Side-chain swaps in a nanobody against a Marinobacter DUF2267 protein

The target is a DUF2267 domain-containing protein from Marinobacter: MQSSINIVDHNIKTINTWLNDISNELDGIGEEEAWARLKAVLQTLRDRITVTEAADFAAQLPIIVRGLYFEGWHPAETPHKWRDRADYMDAFNHKLEGEANGEETLKAVLRVLDRHLDSNELIQIKEMHPKELWDLWPQ

The starting nanobody, numbered sequentially along its chain, is: EVQLVESGGGLVQPGRSLTLSCAASGSTISGYIMGWYRQAPGKQRELVAAIILLLTGYADSVKGRFTISRDNAKNSIYLQMNSLRPEDTALYYCARSSLASLEPEYWGQGTQVTVSS

The predicted pose of the binder on its target:
């Protein structure tokens, strides 16, 4: 009996829920655009924190999101020392290819992360950032 | 245009191994569901293995014998087929699916695998 591959059914529903939420937060952008924005935010968070902190955060992510989070990671180069809001946003905007409001995008994706992740985990990541960035995070 | 090109098929004896390759061009495979399908004569095309980032999955008939893998630098996926059986004889296709649709959007031309004494 040949079965359809069910490896993706639950995990695809999970990632599609996240992508739909991002789309709704950003005026109905398409799947590819939502994927790119999720990637940019996750990888900016990954690169700003230590390897141990990044590994701890990754453990909270659904498997497809975790794979996206780890893609292209160079841990020996982390944490990046983005000293102020301008440096941080420049780094994020560089990852965010195309025409998008970087700050609006970052806030929107962080709200979606907050809906789906343990609040304590997301707060811990927030607290690893300078206080001048904390308004980017959901209240 | 996305193009998928399979290679590595052939005639082999039962119990032997083959490695299939699928090279993608025109777009990255990262972020997409990549899959191996097969179609035996007179049968419907069936999904054999799929990969998306860290996640892999297999049809029950090949689990433990086949391994899907990917190499993003070569924009390619592979199917390592061990302990081949005559019932694995089929035309094997590489396919790419988006996350929104579970149905393949792009197909390769296929590579023939024949397992026979």
């Amino acid at each position: 009996m040949q079965s359809s591959i069910n490896i993706v059914d639950h995990n695809i529903k999970t990632i599609n829920t996240w992508l739909n939420d991002i789309s709704n937060e950003l005026d109905g952008i398409g799947e590819e655009e939502a994927w790119a924005r999720l990637k940019a935010v996750l990888q900016t968070l990954r690169d700003r924190i230590t390897v141990t902190e990044a590994a701890d955060f990754a453990a909270q992510l659904p498997i497809i999101v975790r794979g996206l989070y780890f893609e292209g990671w160079h841990p020996a180069e982390t944490p990046h020392k983005w000293r102020d809001r301008a440096d941080y946003m420049d780094a994020f905007n560089h990852k965010l290819e195309g025409e998008a409001n970087g700050e609006e995008t970052l806030k929107a994706v962080l709200r979606v992360l907050d809906r789906h992740l343990d609040s304590n985990e997301l707060i811990q990541i927030k607290e690893m950032h300078p206080k001048e960035l904390w308004d980017l995070w959901p209240q | 245009e996305v193009q998928l090109v399979e290679s590595g098929g052939g005639l082999v004896q039962p119990g032997r191994s083959l490695t299939l390759s699928c090279a993608a061009s025109g777009s990255t495979i990262s972020g997409y569901i990549m899959g191996w399908y097969r179609q035996a004569p007179g049968k419907q095309r069936e999904l054999v293995a799929a990969i998306i980032l860290l996640l892999t999955g297999y049809a029950d008939s090949v689990k433990g014998r086949f391994t899907i893998s990917r190499d993003n630098a070569k924009n390619s996926i592979y199917l390592q087929m061990n302990s081949l059986r005559p019932e694995d004889t089929a035309l094997y296709y590489c396919a790419r699916s988006s996350l929104a649709s579970l149905e393949p959007e792009y197909w390769g031309q296929g590579t023939q695998v024949t397992v026979s004494s």

Every structure and outcome here expresses how a prediction model sees the interface, and none is a laboratory measurement.

The first mutant combines Y32T, A50D and L55W. Binder Y32 grazes target E32, A50 grazes target I5 and I7, and L55 nestles against target V8, N11, I63 and I64. Set against the starting design, our incumbent, its predicted binding is far inferior. The model cannot place it reliably. A charge beside two isoleucines or an oversized ring at 55 could be responsible.

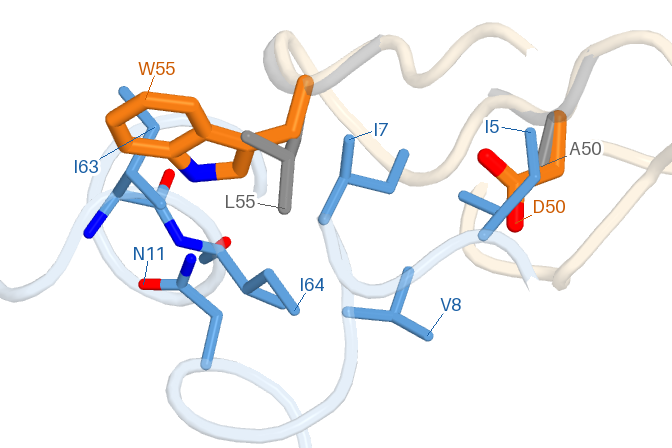
L55W and A50D are laid onto the earlier pose near target I5, V8 and I64, with old side chains gray, new ones orange and target residues blue. Dashes in these pictures mark polar contacts in a single prediction; a bond that most other predictions lack is treated as absent in the text.

Next come A50W and L99N. Binder A50 skims target I5 and I7, while L99 lies against target I12, I15 and W35 and hydrogen-bonds through its backbone to target N16. The modelled interaction suffers badly, and no dependable pose emerges. Crowding at 50 and lost hydrophobic contact at 99 are both plausible causes.

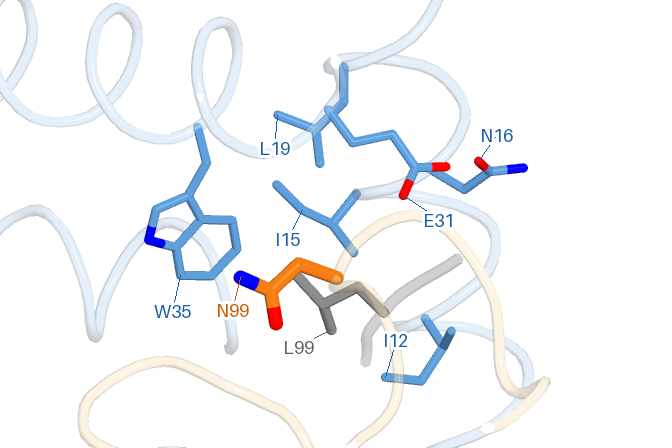
L99N is shown with target I12, I15, N16 and W35.

G31L, L53F and L55W all add bulk. Binder G31 just reaches target W35, L53 sits among target W35, I64, G67 and L68, and L55 meets target V8, N11, I63 and I64. With these swaps in place, predicted binding is much weaker than for the incumbent. The pose is uncertain, but aromatic rings may not fit where the leucines do.

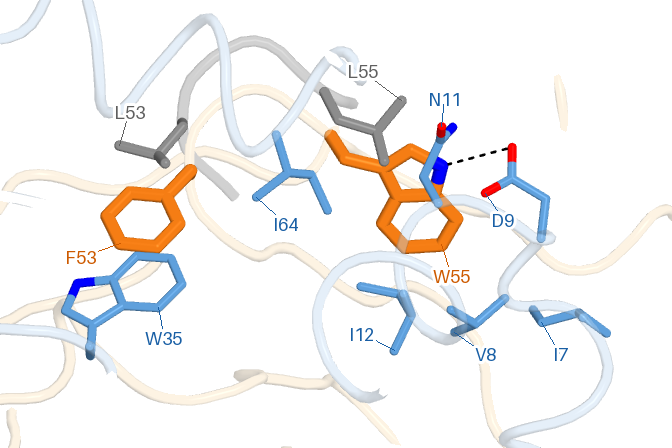
L55W and L53F appear beside target V8, N11, W35 and I64.

L53G alone removes the side chain that touches target W35, I64, G67 and L68. Per the model, this probably lowers affinity. No convincing placement remains, which suggests that the leucine helps anchor the nanobody by covering this nonpolar patch.

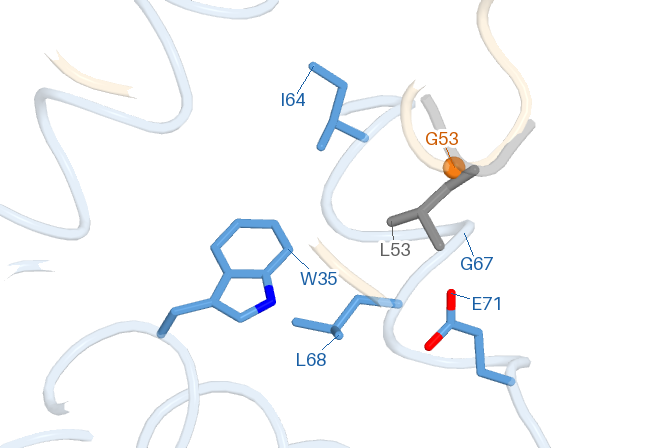
L53G is shown facing target W35, I64, G67 and L68.

G31Q puts a side chain on a CDR1 glycine that only brushes target W35. The prediction's call on G31Q: better. Q31 rests against target W35 and hydrogen-bonds to it, which likely explains the gain. The pose also shifts: binder L99 picks up target E31 and E32 but leaves I15, binder L102 gains target D9, and binder L54 loses target I63. This mutant becomes the incumbent.

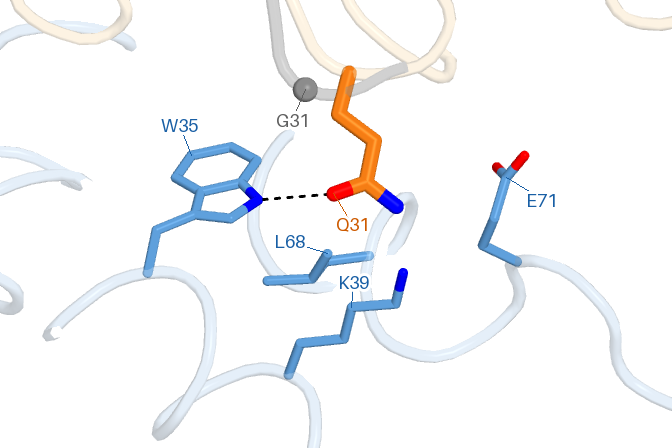
G31Q is shown with target W35, K39, L68 and E71.

Now take Y32K, L54Q and G57Y. In the incumbent, Y32 hydrogen-bonds to target E32, L54 leans on target G67, and G57 passes close to target S4, I5 and V8. Compared with that design, predicted binding proves far inferior. There is no trustworthy pose to inspect, though a tyrosine may lack room where glycine approaches the target helix.

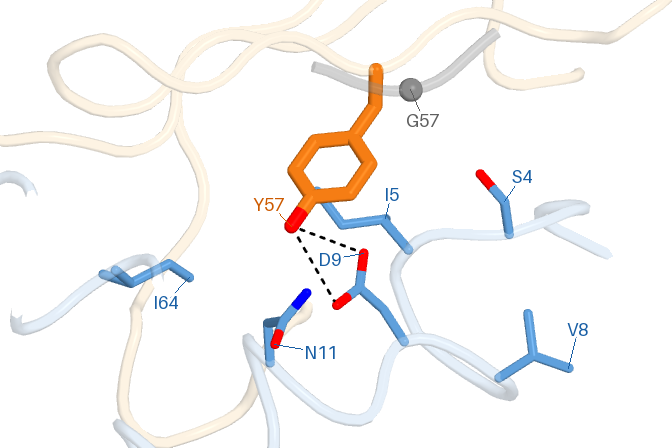
G57Y appears alongside target S4, I5 and V8.

Q31W, Y58T and L102Y alter all three binding loops. Binder Q31 bonds to target W35, the backbone of Y58 bonds to target S4, and L102 contacts target D9 and I12. The computed interaction suffers greatly. The placement is unresolved, and exchanging the amide at 31 for a bulky indole is only one possible cause.

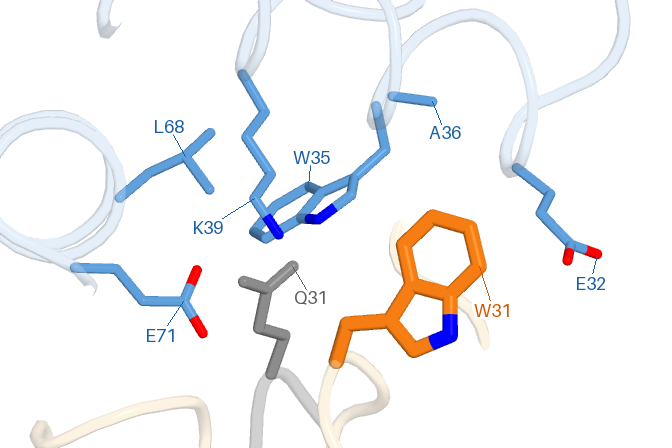
Q31W is drawn among target E32, W35, K39 and E71.

Consider I52L, Y58M and L99N. Binder I52 touches target I64, Y58 makes its backbone bond to target S4, and L99 lies along target E31, E32 and W35. With all three in place, binding is predicted to be much weaker. L52 and M58 preserve their contacts, but N99 keeps only target W35, and binder A100 loses a backbone bond to target E31. Suspicion therefore falls on asparagine, a poor substitute for leucine's nonpolar surface.

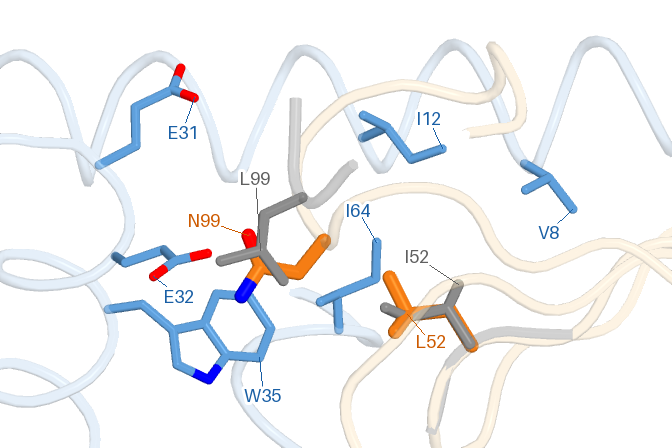
L99N and I52L are shown with target E31, E32, W35 and I64.

L53V and G57A shorten the leucine on target W35, I64, G67 and L68 and add a methyl near target S4, I5 and V8. According to the model, the pair probably lowers affinity sharply. It yields no reliable pose. Valine may not reach across the patch, or alanine may crowd the neighboring helix.

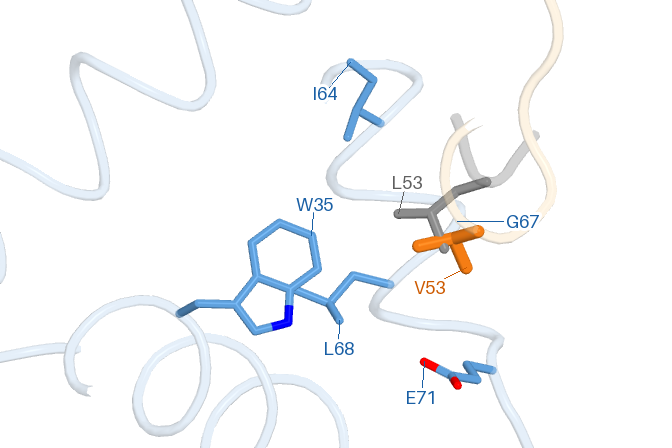
L53V appears opposite target W35, I64, G67 and L68.

L53W and T56M enlarge that same leucine and replace a threonine in light contact with target S4 and V8. The computed call: much worse. The model settles on no clear arrangement. Tryptophan may overfill the site at 53, although its effect cannot be separated from that of methionine.

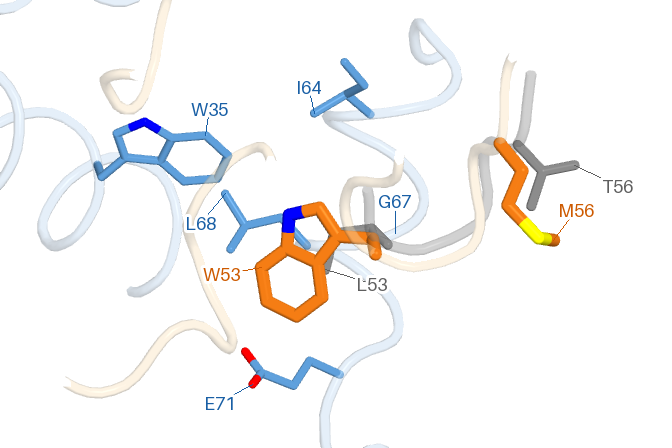
The close-up of L53W and T56M includes target W35, I64 and L68.

Another mutant carries L55I, Y58R and L102Y. Binder L55 fits against target V8, N11, I63 and I64, Y58 bonds through its backbone to target S4, and L102 meets target D9 and I12. Set against the incumbent, its modelled binding is far inferior, and its contacts cannot be assigned. Isoleucine branches nearer the backbone than leucine and may fit poorly, but either accompanying swap could matter as much.

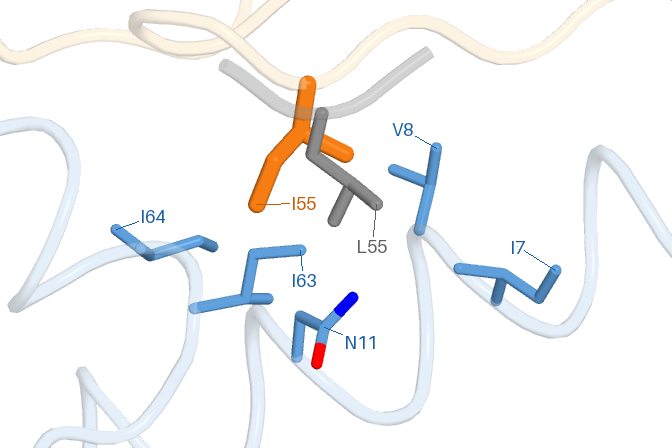
L55I is shown with target V8, N11, I63 and I64.

L54I, A59L and A100D follow. Binder L54 rests on target G67, A59 grazes target I5, and the A100 backbone bonds to target N16 and E31. The predicted interaction suffers severely. I54 adds target I63 and L59 only skims target Q2 and I5, while D100 puts a negative charge near target E31. Binder Q31 also loses its bond to target W35. Repulsion between the two carboxylates is a likely contributor.

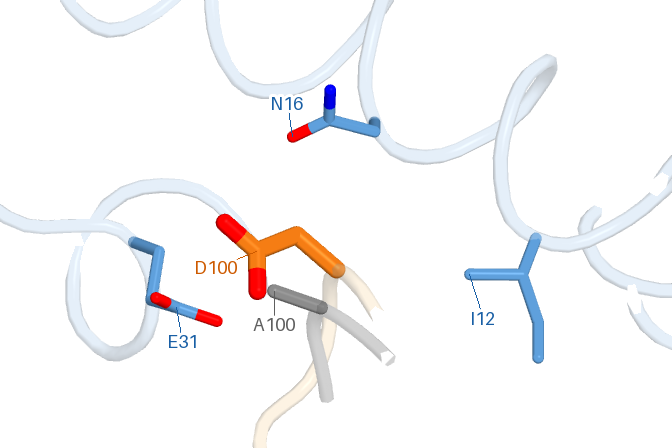
A100D is drawn beside target I12, N16 and E31.

Q31N and I33L shorten the amide that bonds to target W35 and reshape the side chain touching target I12. With both in place, predicted binding is stronger than for the incumbent. N31 keeps its packing and bond with target W35 and adds a hydrogen bond to target E71, while L33 stays on target I12. Binder A100 loses its bond to target E31, and binder L102 leaves target I12. The added bond may outweigh these losses, but neither swap is tested alone. Both carry forward.

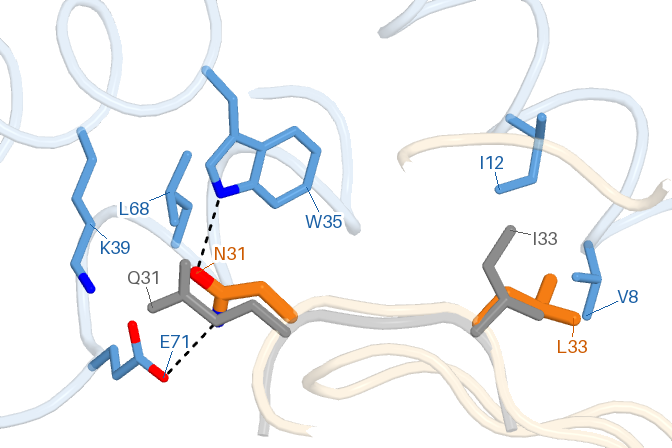
Q31N and I33L are shown with target I12, W35 and E71.

Now come N31D, L99I and E105D. Binder N31 bonds to target W35 and E71, L99 contacts target E31, E32 and W35, and E105 has no lasting partner on the target. Per the model, the combination probably boosts affinity. D31 retains both interactions with target W35 and forms a salt bridge with target K39, despite lying near the like charge of target E71. I99 keeps target E32 and W35, and D105 remains unengaged. The salt bridge is an attractive explanation, though not an isolated one. All three swaps enter the incumbent.

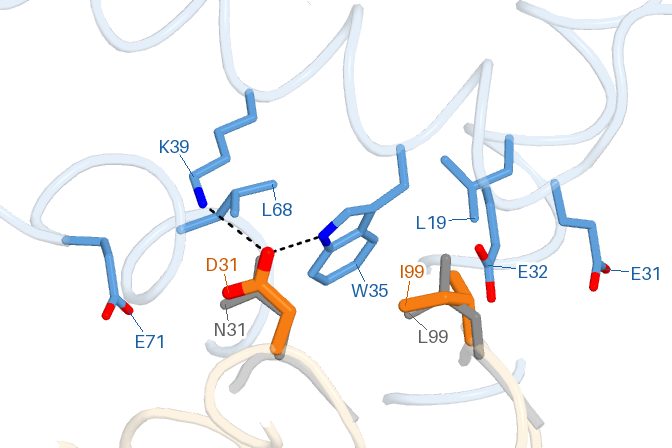
N31D and L99I appear with target E32, W35, K39 and E71.

In L53E, A59S and A100V, the outgoing leucine covers target W35, I64, G67 and L68, A59 brushes target I5, and A100 both touches and bonds to target N16. The model's call: far worse. E53 loses target I64 and L68 and approaches the negative target E71. S59 changes little, and V100 touches target N16 without the bond. New contacts from binder Y32 and L102 apparently cannot offset these losses and a charge on a nonpolar patch.

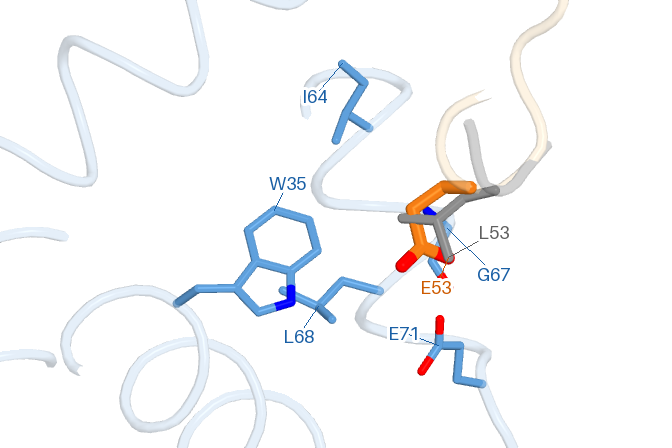
L53E is shown among target W35, I64, L68 and E71.

A100L alone enlarges the alanine resting on target N16. Compared with the incumbent, its predicted binding is inferior. L100 keeps the backbone bond and contact with target N16 and also reaches target E31. Binder L102 regains target I12, while binder I99 loses target E32. These contacts do not clearly explain the decline.

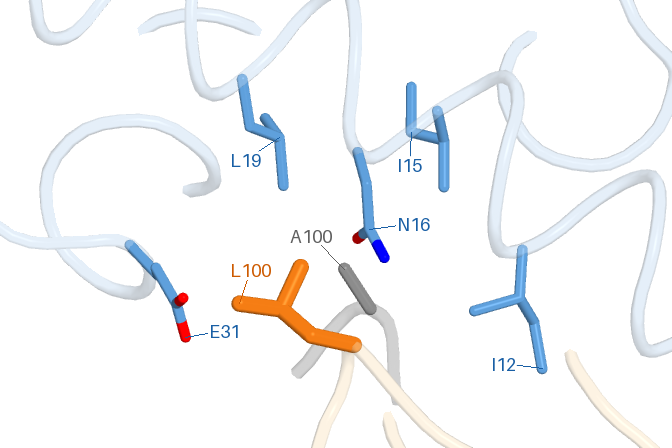
A100L is drawn near target I12, N16 and E31.

D31Y, A50S and L102H replace the aspartate engaging target W35 and K39, an alanine grazing target I5, and a leucine on target D9. The modelled interaction suffers heavily. Y31 lies against target W35 and L68 but trades the salt bridge for a hydrogen bond to target K39. S50 stays marginal, and H102 moves to target I12 and K13. Binder I52 and I99 gain contacts, but binder L53 loses target G67, I99 loses target E32, and A100 loses its bond to target N16. The new rings may be displacing the loops.

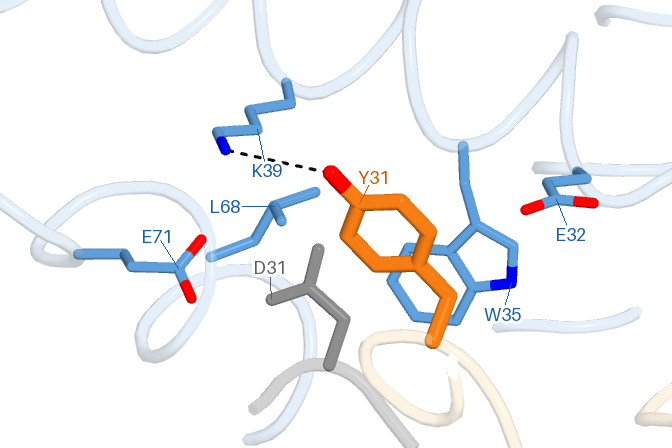
D31Y is shown with target W35, K39, L68 and E71.

The best design overall is the incumbent, which differs from the start by G31D, I33L, L99I and E105D. It is predicted to bind far better than the start, with a confidently modelled interface.

Its sequence is: EVQLVESGGGLVQPGRSLTLSCAASGSTISDYLMGWYRQAPGKQRELVAAIILLLTGYADSVKGRFTISRDNAKNSIYLQMNSLRPEDTALYYCARSSIASLEPDYWGQGTQVTVSS

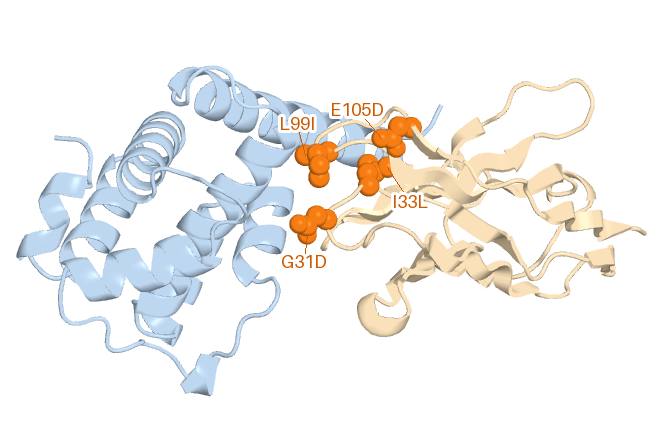
The final complex shows the target in pale blue and the binder in pale orange, with side chains that differ from the start as orange spheres.

The predictions favor a hydrophobic CDR2, with binder I52 on target I64, L53 across target W35, I64, G67 and L68, L54 on target G67, and L55 against target V8, N11, I63 and I64. Leucine at 53 has the most support, since every mutant replacing it ranks lower, though only glycine is tested alone. At binder position 31 they favor a modest polar side chain that bonds to target W35, with aspartate also pairing with target K39. Aliphatic residues at binder positions 33, 47, 99 and 102, a hydrogen bond from Y32, and backbone bonds from Y58 and a small A100 complete the interface.

The predictions disfavor leucine at binder position 100. Less certainly, because these swaps come in combinations, they also disfavor acids at 53 and 100 near target glutamates, asparagine at 99, and aromatic rings at 31, 53, 55 and 102.